# Designing a minibinder for the ribonuclease P protein

An arginine on a helix, surrounded by other arginines and lysines, marks this site on the protein component of bacterial ribonuclease P. The binder is a 65-residue miniprotein. Every structure and binding outcome here is computed, and nothing has been measured.

Target sequence: MVHGDIKKNKTIGRLKKRADFLRLNRTQTKWITPSFVLQVDKSASENKQNFGVTVTKKTAPKAVSRNRIKRRLRHLASQYLPEFGKDSCDYVFIGREAALELGFQQMAKDLKWALKRLECLADQS

Starting binder: EEYYDEKYDLIDKELAKLGISPDDYDLDEGFIKLYIKKLTDEQIEKAIKVVKKVFPDIEVDLINE

A model of the two together, with the target as the first chain:
């Protein structure tokens, strides 16, 4: 049993305040992929990572579609941001239509590329 | 992730009892956008109570659309 290595597992928190989403919306650090726009704030404190997901009614008029996009992007973020993303960054994913069906492997490649282009990719050593 | 799926289902059920379609709100992390153009003041008041019962710290955005 190796449960004593829990300290090495990274987790990512959630942005839960409207002010956090407004802060991220004003960032100039963003990248557009087919499935999401990634917004980043590199000055998050305390070596922590947090993320949020939003989808507009304009992007997907039906609630079932918006909820599906949000669920898929939440899964993407919680699986890959702890591995790919730098510490002390907060992220917002603005969902786009392709997130309804695009494969997770492709979305993960897009996320890694976005992090690289925004200079938020963690060292991969 | 596990908390949000169950709470989303509860919100959908409770708001439907108030006559509020899922198309008329977006439940985001930490806040909900409630589209109020077609809602009565009573529906709005009751919707806020329902949402805050499920998510006590949630912020509510009332959007006149």
């Amino acid at each position: 049993m190796v449960h004593g290595d829990i300290k090495k597992n990274k987790t990512i928190g959630r942005l839960k305040k409207r002010a956090d989403f407004l802060r991220l919306n004003r960032t100039q650090t963003k990248w557009i992929t087919p499935s999401f726009v990634l917004q980043v704030d590199k000055s998050a404190s305390e070596n922590k990572q947090n993320f949020g997901v939003t989808v507009t009614k304009k992007t997907a008029p039906k609630a079932v579609s918006r909820n599906r996009i949000k669920r898929r992007l939440r899964h993407l973020a919680s699986q890959y941001l702890p591995e790919f993303g730098k510490d002390s960054c907060d992220y917002v994913f603005i969902g786009r239509e392709a997130a309804l069906e695009l494969g997770f492997q492709q979305m993960a490649k897009d996320l890694k590329w976005a992090l690289k282009r925004l200079e938020c990719l963690a060292d991969q050593s | 992730e596990e908390y949000y799926d169950e709470k989303y289902d509860l919100i959908d059920k409770e708001l439907a009892k108030l006559g509020i379609s899922p198309d008329d709100y977006d439940l985001d992390e930490g806040f909900i956008k409630l589209y109020i153009k077609k809602l009565t003041d009573e529906q709005i008041e009751k919707a806020i109570k329902v949402v805050k019962k499920v998510f006590p710290d949630i912020e509510v955005d009332l959007i006149n659309e």

That target arginine is Arg74, and the site also takes in nearby strands and loops. The starting binder has no reliable predicted pose. Each variant is built on the best design so far and compared with it, and all mutations are in the binder.

## Variant 1

Q: Do proline 22 to valine and aspartate 23 to asparagine leave predicted affinity intact?

A: No, it drops. This loop loses a rigid residue and a negative charge, but neither design docks reliably, so contacts offer no explanation.

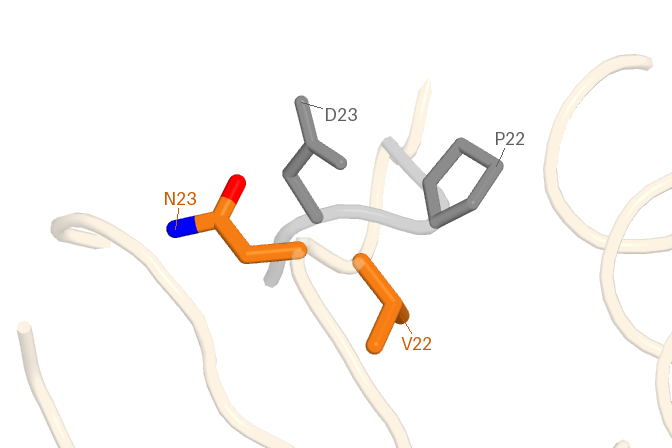
Proline 22 to valine and aspartate 23 to asparagine, with the old binder overlaid on the new pose, old side chains gray, new ones orange and no target residue (otherwise blue) within range. Here and below, any dashes link polar atoms that lie close in one sampled model; the text follows the consensus of the predictions, so the two can differ.

## Variant 2

Q: Quick sanity check on glutamate 1 to threonine and glutamate 29 to phenylalanine: gain, loss, or wash?

A: A predicted wash. Removing these loop acids leaves the pose unsettled, and the starting design stays.

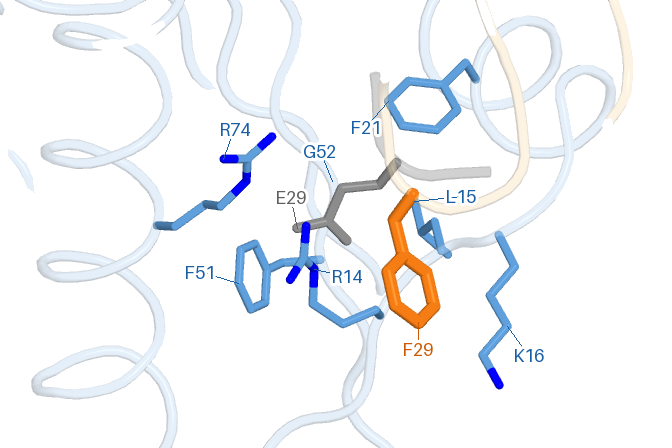
Glutamate 29 to phenylalanine, with target Arg14, Phe21 and Arg74.

## Variant 3

Q: Could proline 22 to isoleucine weaken the interaction?

A: Yes, it is predicted to. With no dependable pose, one can only guess that proline helps shape the loop.

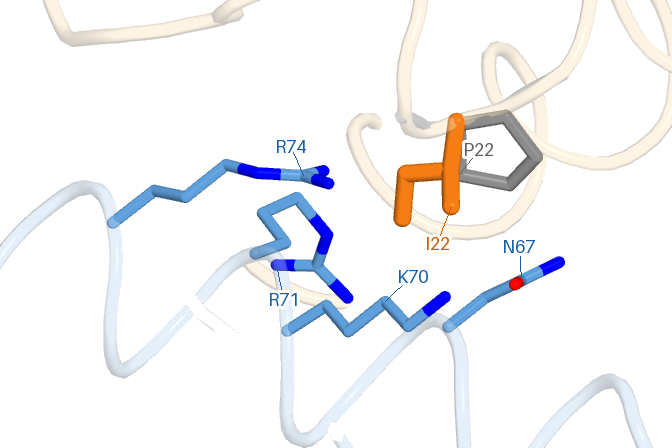
Proline 22 to isoleucine, old binder overlaid on the new pose, with target Asn67, Lys70, Arg71 and Arg74.

## Variant 4

Q: Does lysine 33 to arginine preserve predicted affinity?

A: Yes, it is about the same. The second strand keeps its positive charge, docking remains uncertain, and the mutation is not kept.

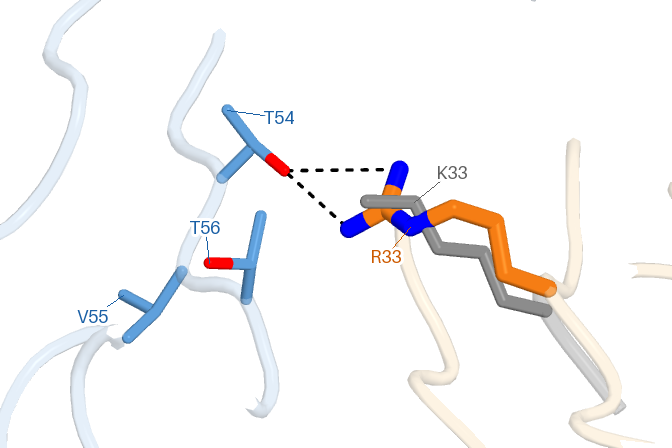
Lysine 33 to arginine, with target Thr54, Val55 and Thr56.

## Variant 5

Q: Aspartate 28 to glutamine with glutamate 29 to phenylalanine: gain, loss, or wash?

A: A predicted loss. Stripping acids from the first strand and adjoining loop may suit a basic target poorly, though no trustworthy pose supports that reading.

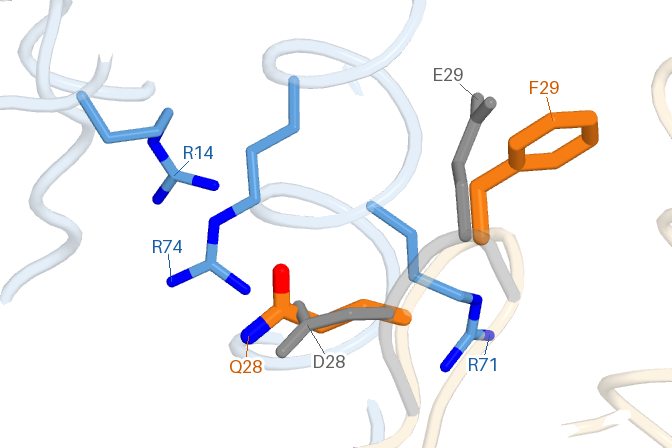
Aspartate 28 to glutamine and glutamate 29 to phenylalanine, old binder overlaid on the new pose, with target Arg14, Arg71 and Arg74.

## Variant 6

Q: Could leucine 27 to phenylalanine and glutamate 59 to aspartate weaken the interaction?

A: Unlikely; it is expected to stay similar. Both strand positions keep their general chemistry, no clear pose emerges, and neither mutation is kept.

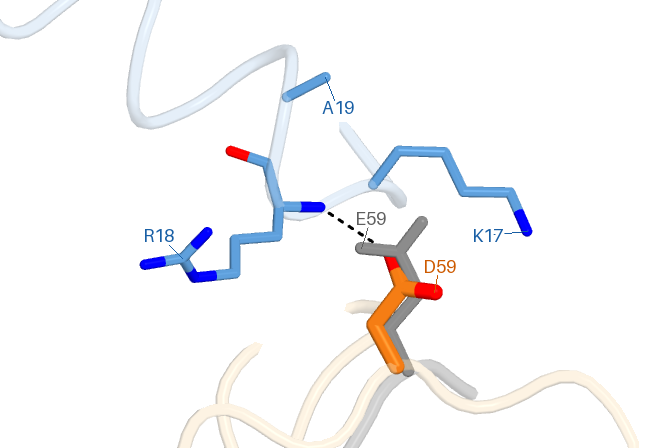
Glutamate 59 to aspartate, with target Lys17, Arg18 and Ala19.

## Variant 7

Q: Do proline 22 to tryptophan and aspartate 61 to valine leave predicted affinity intact?

A: No, it falls, and the pose is still unresolved. Every replacement of Pro22 has fared worse, although only isoleucine is tested alone.

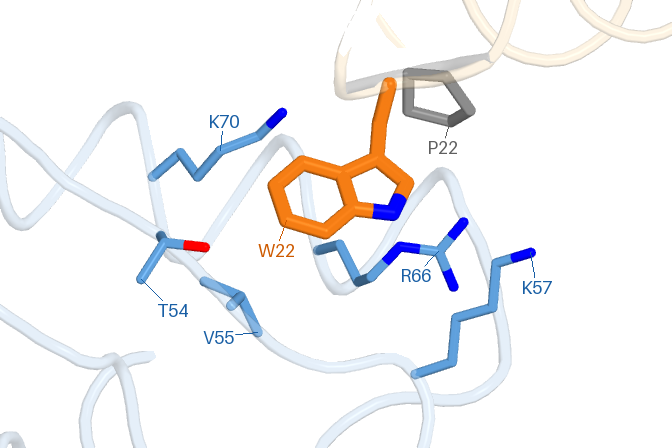
Proline 22 to tryptophan, old binder overlaid on the new pose, with target Thr54, Lys57, Arg66 and Lys70.

## Variant 8

Q: Quick check on aspartate 23 to tyrosine and glutamate 59 to lysine: gain, loss, or wash?

A: A computed loss. The loop and third strand become less negative, which may matter, but there are no reliable contacts to consult.

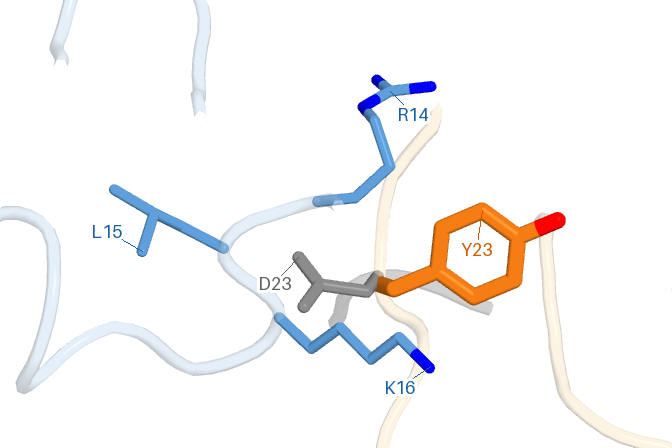
Aspartate 23 to tyrosine, old binder overlaid on the new pose, with target Arg14, Leu15 and Lys16.

## Variant 9

Q: Could aspartate 26 to lysine and glutamate 29 to lysine weaken the interaction?

A: Yes, the prediction is weaker. Reversing these strand and loop charges plausibly repels the basic target, though docking remains uncertain.

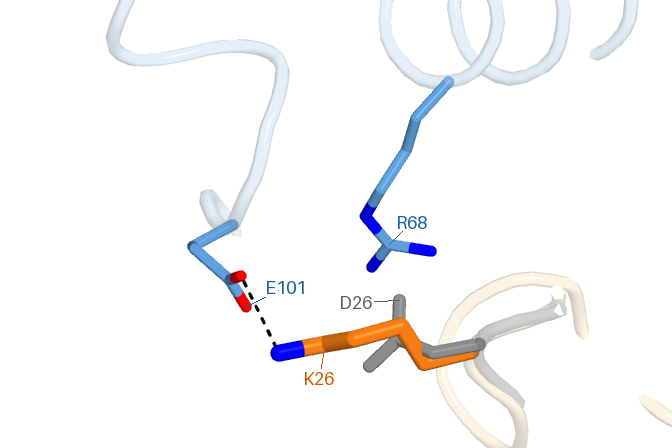
Aspartate 26 to lysine, old binder overlaid on the new pose, with target Arg68 and Glu101.

## Variant 10

Q: Does tyrosine 4 to methionine leave predicted affinity intact?

A: Yes, roughly. Trading a ring for a flexible chain in the first helix settles no pose, so Tyr4 stays.

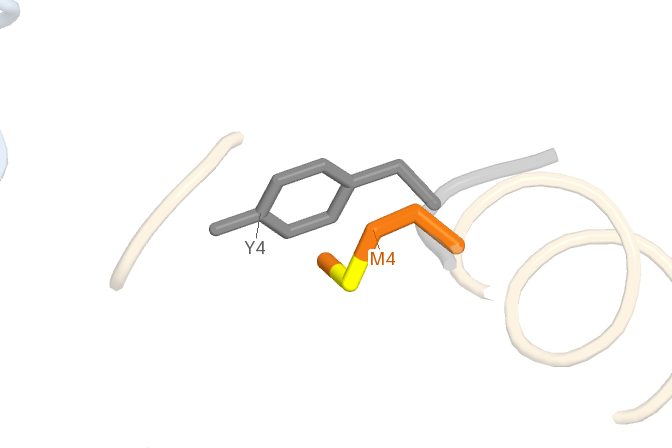
Tyrosine 4 to methionine, old binder overlaid on the new pose, with no target residue within range.

## Variant 11

Q: Phenylalanine 31 to tyrosine with lysine 33 to arginine: gain, loss, or wash?

A: A predicted wash. These conservative changes to the second strand yield no firm pose. The starting binder remains the best design so far.

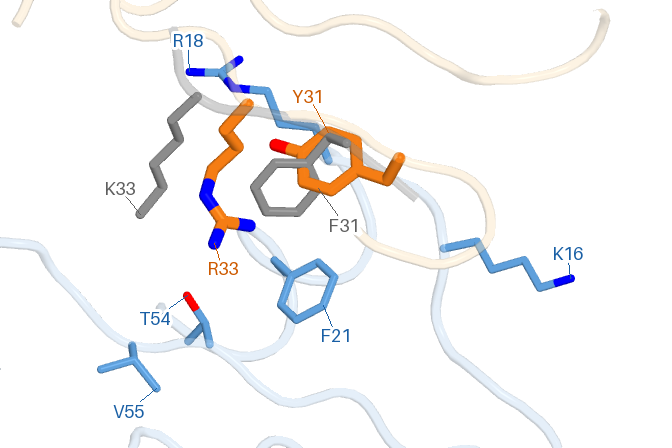
Phenylalanine 31 to tyrosine and lysine 33 to arginine, with target Arg18, Phe21 and Thr54.

## Variant 12

Q: Could glutamate 2 to aspartate and tyrosine 8 to glutamine weaken the interaction?

A: Unlikely; they are predicted to strengthen it greatly. A credible pose appears. Asp2, in the binder's opening loop, forms a salt bridge with target Arg14 and rests against Arg74, while Gln8 in the first helix only grazes target Asn67.

The shorter acid may place its charge better, or losing tyrosine may ease docking; the pair cannot be separated. Both mutations carry forward.

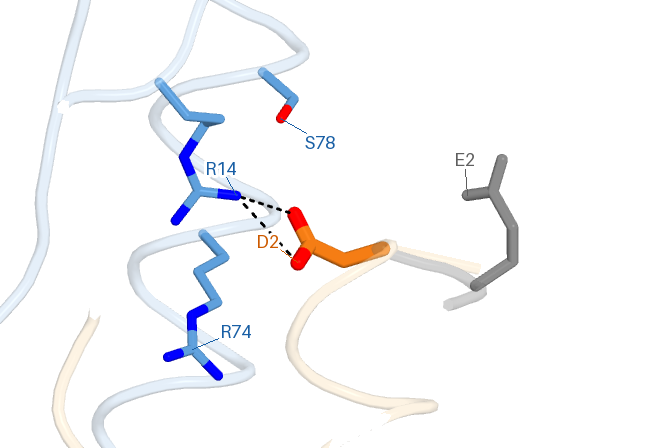
Glutamate 2 to aspartate, with target Arg14, Arg74 and Ser78.

## Variant 13

Q: Does glutamate 29 to tryptophan leave predicted affinity intact?

A: No, it drops. The binder's Glu29 makes salt bridges with target Arg14 and Arg74, lies against Phe21 and hydrogen bonds to the Val53 backbone. Tryptophan instead leans on Arg14 and Lys16, and the pose shifts.

Binder Asp23 and Asp24 find contacts around target Lys62, Arg66 and Lys57, but Asp2 and Tyr4 lose Arg14, and Asp5 loses Arg71. The acid seems to anchor the pose, and Glu29 stays.

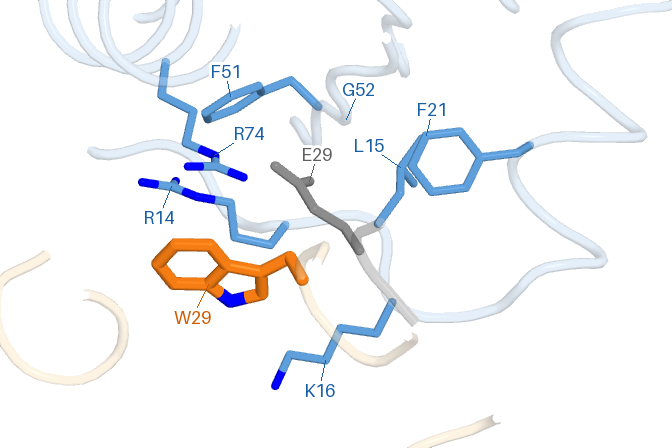
Glutamate 29 to tryptophan, with target Arg14, Lys16, Phe21 and Arg74.

## Variant 14

Q: Quick sanity check on glutamine 8 to phenylalanine: gain, loss, or wash?

A: A large predicted gain. Where glutamine only brushes target Asn67, phenylalanine settles against Arg74. Binder Glu59 also comes to rest on target Arg18, while Asp5 loses its packing against Arg71.

An aromatic face suits arginine's flat, charged tip, which may explain the gain. The original tyrosine is aromatic too, but it comes with Glu2 and an extra hydroxyl, so a ring alone is no guarantee. Phe8 joins the best design so far.

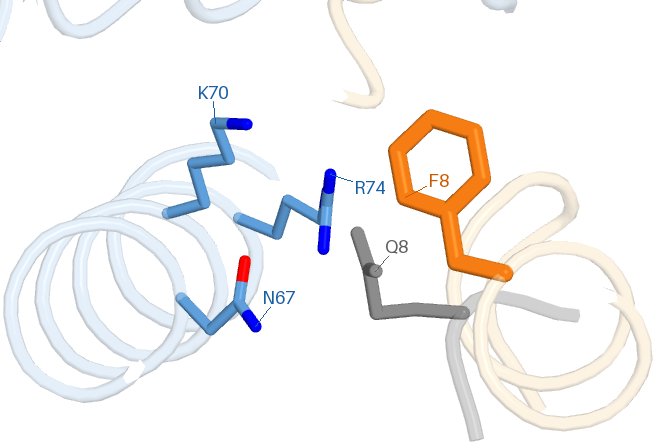
Glutamine 8 to phenylalanine, with target Asn67, Lys70 and Arg74.

## Variant 15

Q: Could lysine 33 to glutamate weaken the interaction?

A: Yes, the predicted weakening is severe, and the pose becomes unreliable. Lys33 has no lasting target contact, so the interface does not explain this. Since arginine is tolerated in the starting design, a positive charge here may support the acid-rich binder itself. Lys33 stays.

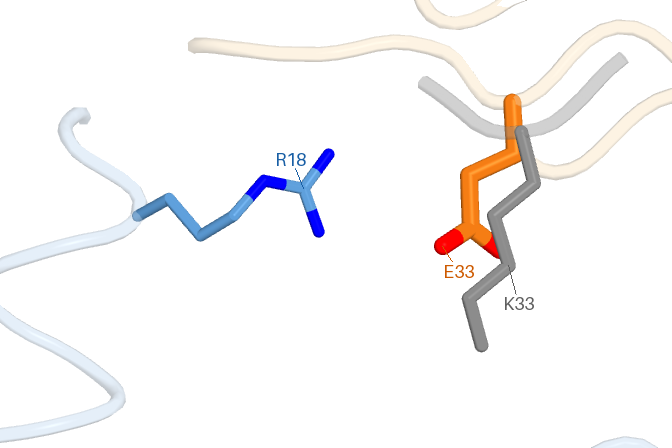
Lysine 33 to glutamate, with target Arg18.

## Variant 16

Q: Do aspartate 2 to phenylalanine and glutamate 29 to aspartate leave predicted affinity intact?

A: No, it falls sharply, and no dependable pose remains. In the best design so far, both acids pair with target Arg14 and Arg74. Phenylalanine cannot form salt bridges, and the shorter aspartate may not reach the Val53 backbone. Either could be responsible, and neither is kept.

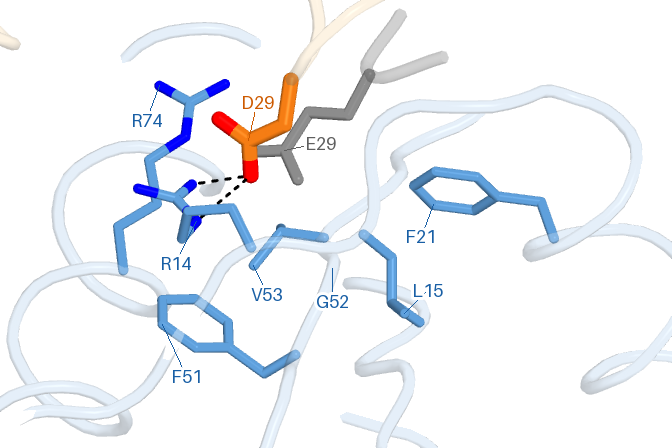
Glutamate 29 to aspartate, with target Arg14, Phe21, Val53 and Arg74.

## Variant 17

Q: Glutamate 29 to isoleucine: gain, loss, or wash?

A: A large predicted loss, with no reliable pose. Glu29 fits against target Phe21, Gly52 and Val53, but a hydrophobic replacement cannot supply its salt bridges or its hydrogen bond. As with tryptophan, the missing carboxylate is the likely problem. The wash with phenylalanine in variant 2 comes in a design with no settled pose to lose. Glu29 stays.

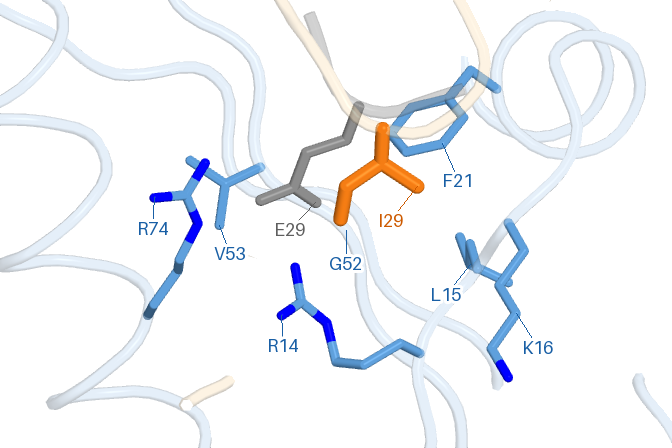
Glutamate 29 to isoleucine, laid onto the earlier design's pose, with target Arg14, Phe21, Val53 and Arg74.

## Variant 18

Q: Could phenylalanine 31 to tyrosine and aspartate 57 to tyrosine weaken the interaction?

A: Unlikely; they are predicted to strengthen it. Tyr31 lies against target Arg18 just as phenylalanine does. In a binder loop, Tyr57 meets target Lys17, whereas aspartate has no stable partner.

Binder Asp28 gains packing and a hydrogen bond with target Thr54. Asp26 trades its Lys70 salt bridge for packing against target Lys57, which binder Tyr35 leaves. A ring along lysine's long side chain may help, but neither mutation is tested alone. Both carry forward.

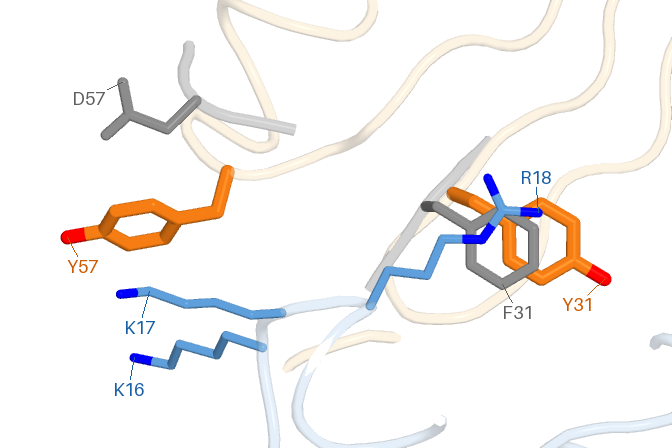
Phenylalanine 31 to tyrosine and aspartate 57 to tyrosine, with target Lys16, Lys17 and Arg18.

## Variant 19

Q: Does aspartate 12 to tyrosine leave predicted affinity intact?

A: No, it drops steeply, and the pose is no longer dependable. Asp12, in the first helix, only skims target Asn67, which explains little. Added bulk or lost charge beside the basic target helix could be the cause. Asp12 stays.

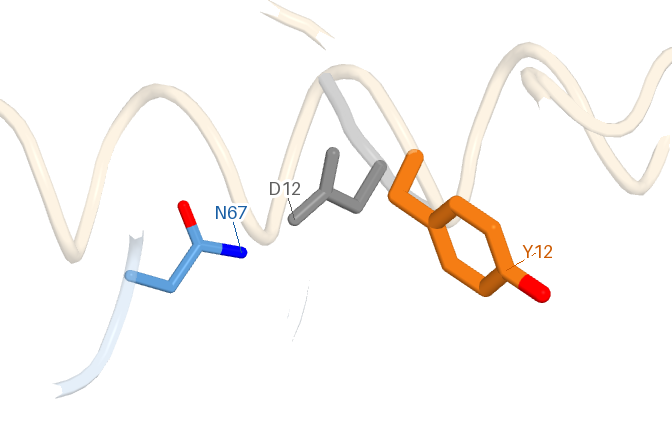
Aspartate 12 to tyrosine, laid onto the earlier design's pose, with target Asn67.

## What the target wants

The best design overall is variant 18, which differs from the start at Asp2, Phe8, Tyr31 and Tyr57. It fares far better in prediction and has a confidently modelled interface.

Final binder: EDYYDEKFDLIDKELAKLGISPDDYDLDEGYIKLYIKKLTDEQIEKAIKVVKKVFPYIEVDLINE

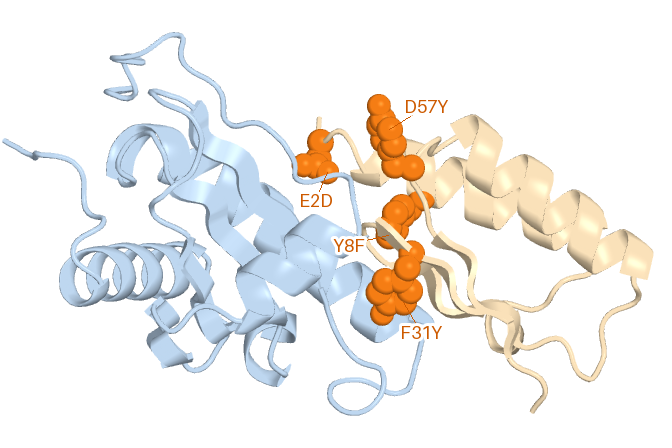
The whole final complex, with the target pale blue, the binder pale orange and side chains that differ from the start as orange spheres.

The predictions favor well-placed acids. Binder Glu29 and Asp2 each pair with target Arg14 and Arg74, and Glu29 also hydrogen bonds to the Val53 backbone. Around them, binder Asp5 pairs with target Arg71 and Arg74, Asp9 with Arg71, Asp26 with Arg66, Asp28 with Lys70, and Glu59 and Asp61 with Arg18. Hydrogen bonds link Asp28 to target Thr54 and the binder's Leu27 backbone to Lys70.

They also favor aromatic rings laid against the target's basic side chains. Binder Phe8 on Arg74 has the clearest support, accompanied by Tyr4 on Arg14 and Arg74, Tyr3 on Lys16, Tyr31 on Arg18 and Tyr57 on Lys17.

The predictions argue against hydrophobic replacements for binder Glu29, tyrosine at position 12, glutamate at position 33 and, less firmly, replacing Pro22. Neither an extra acid nor an extra ring helps automatically, and residues with little target contact can still matter.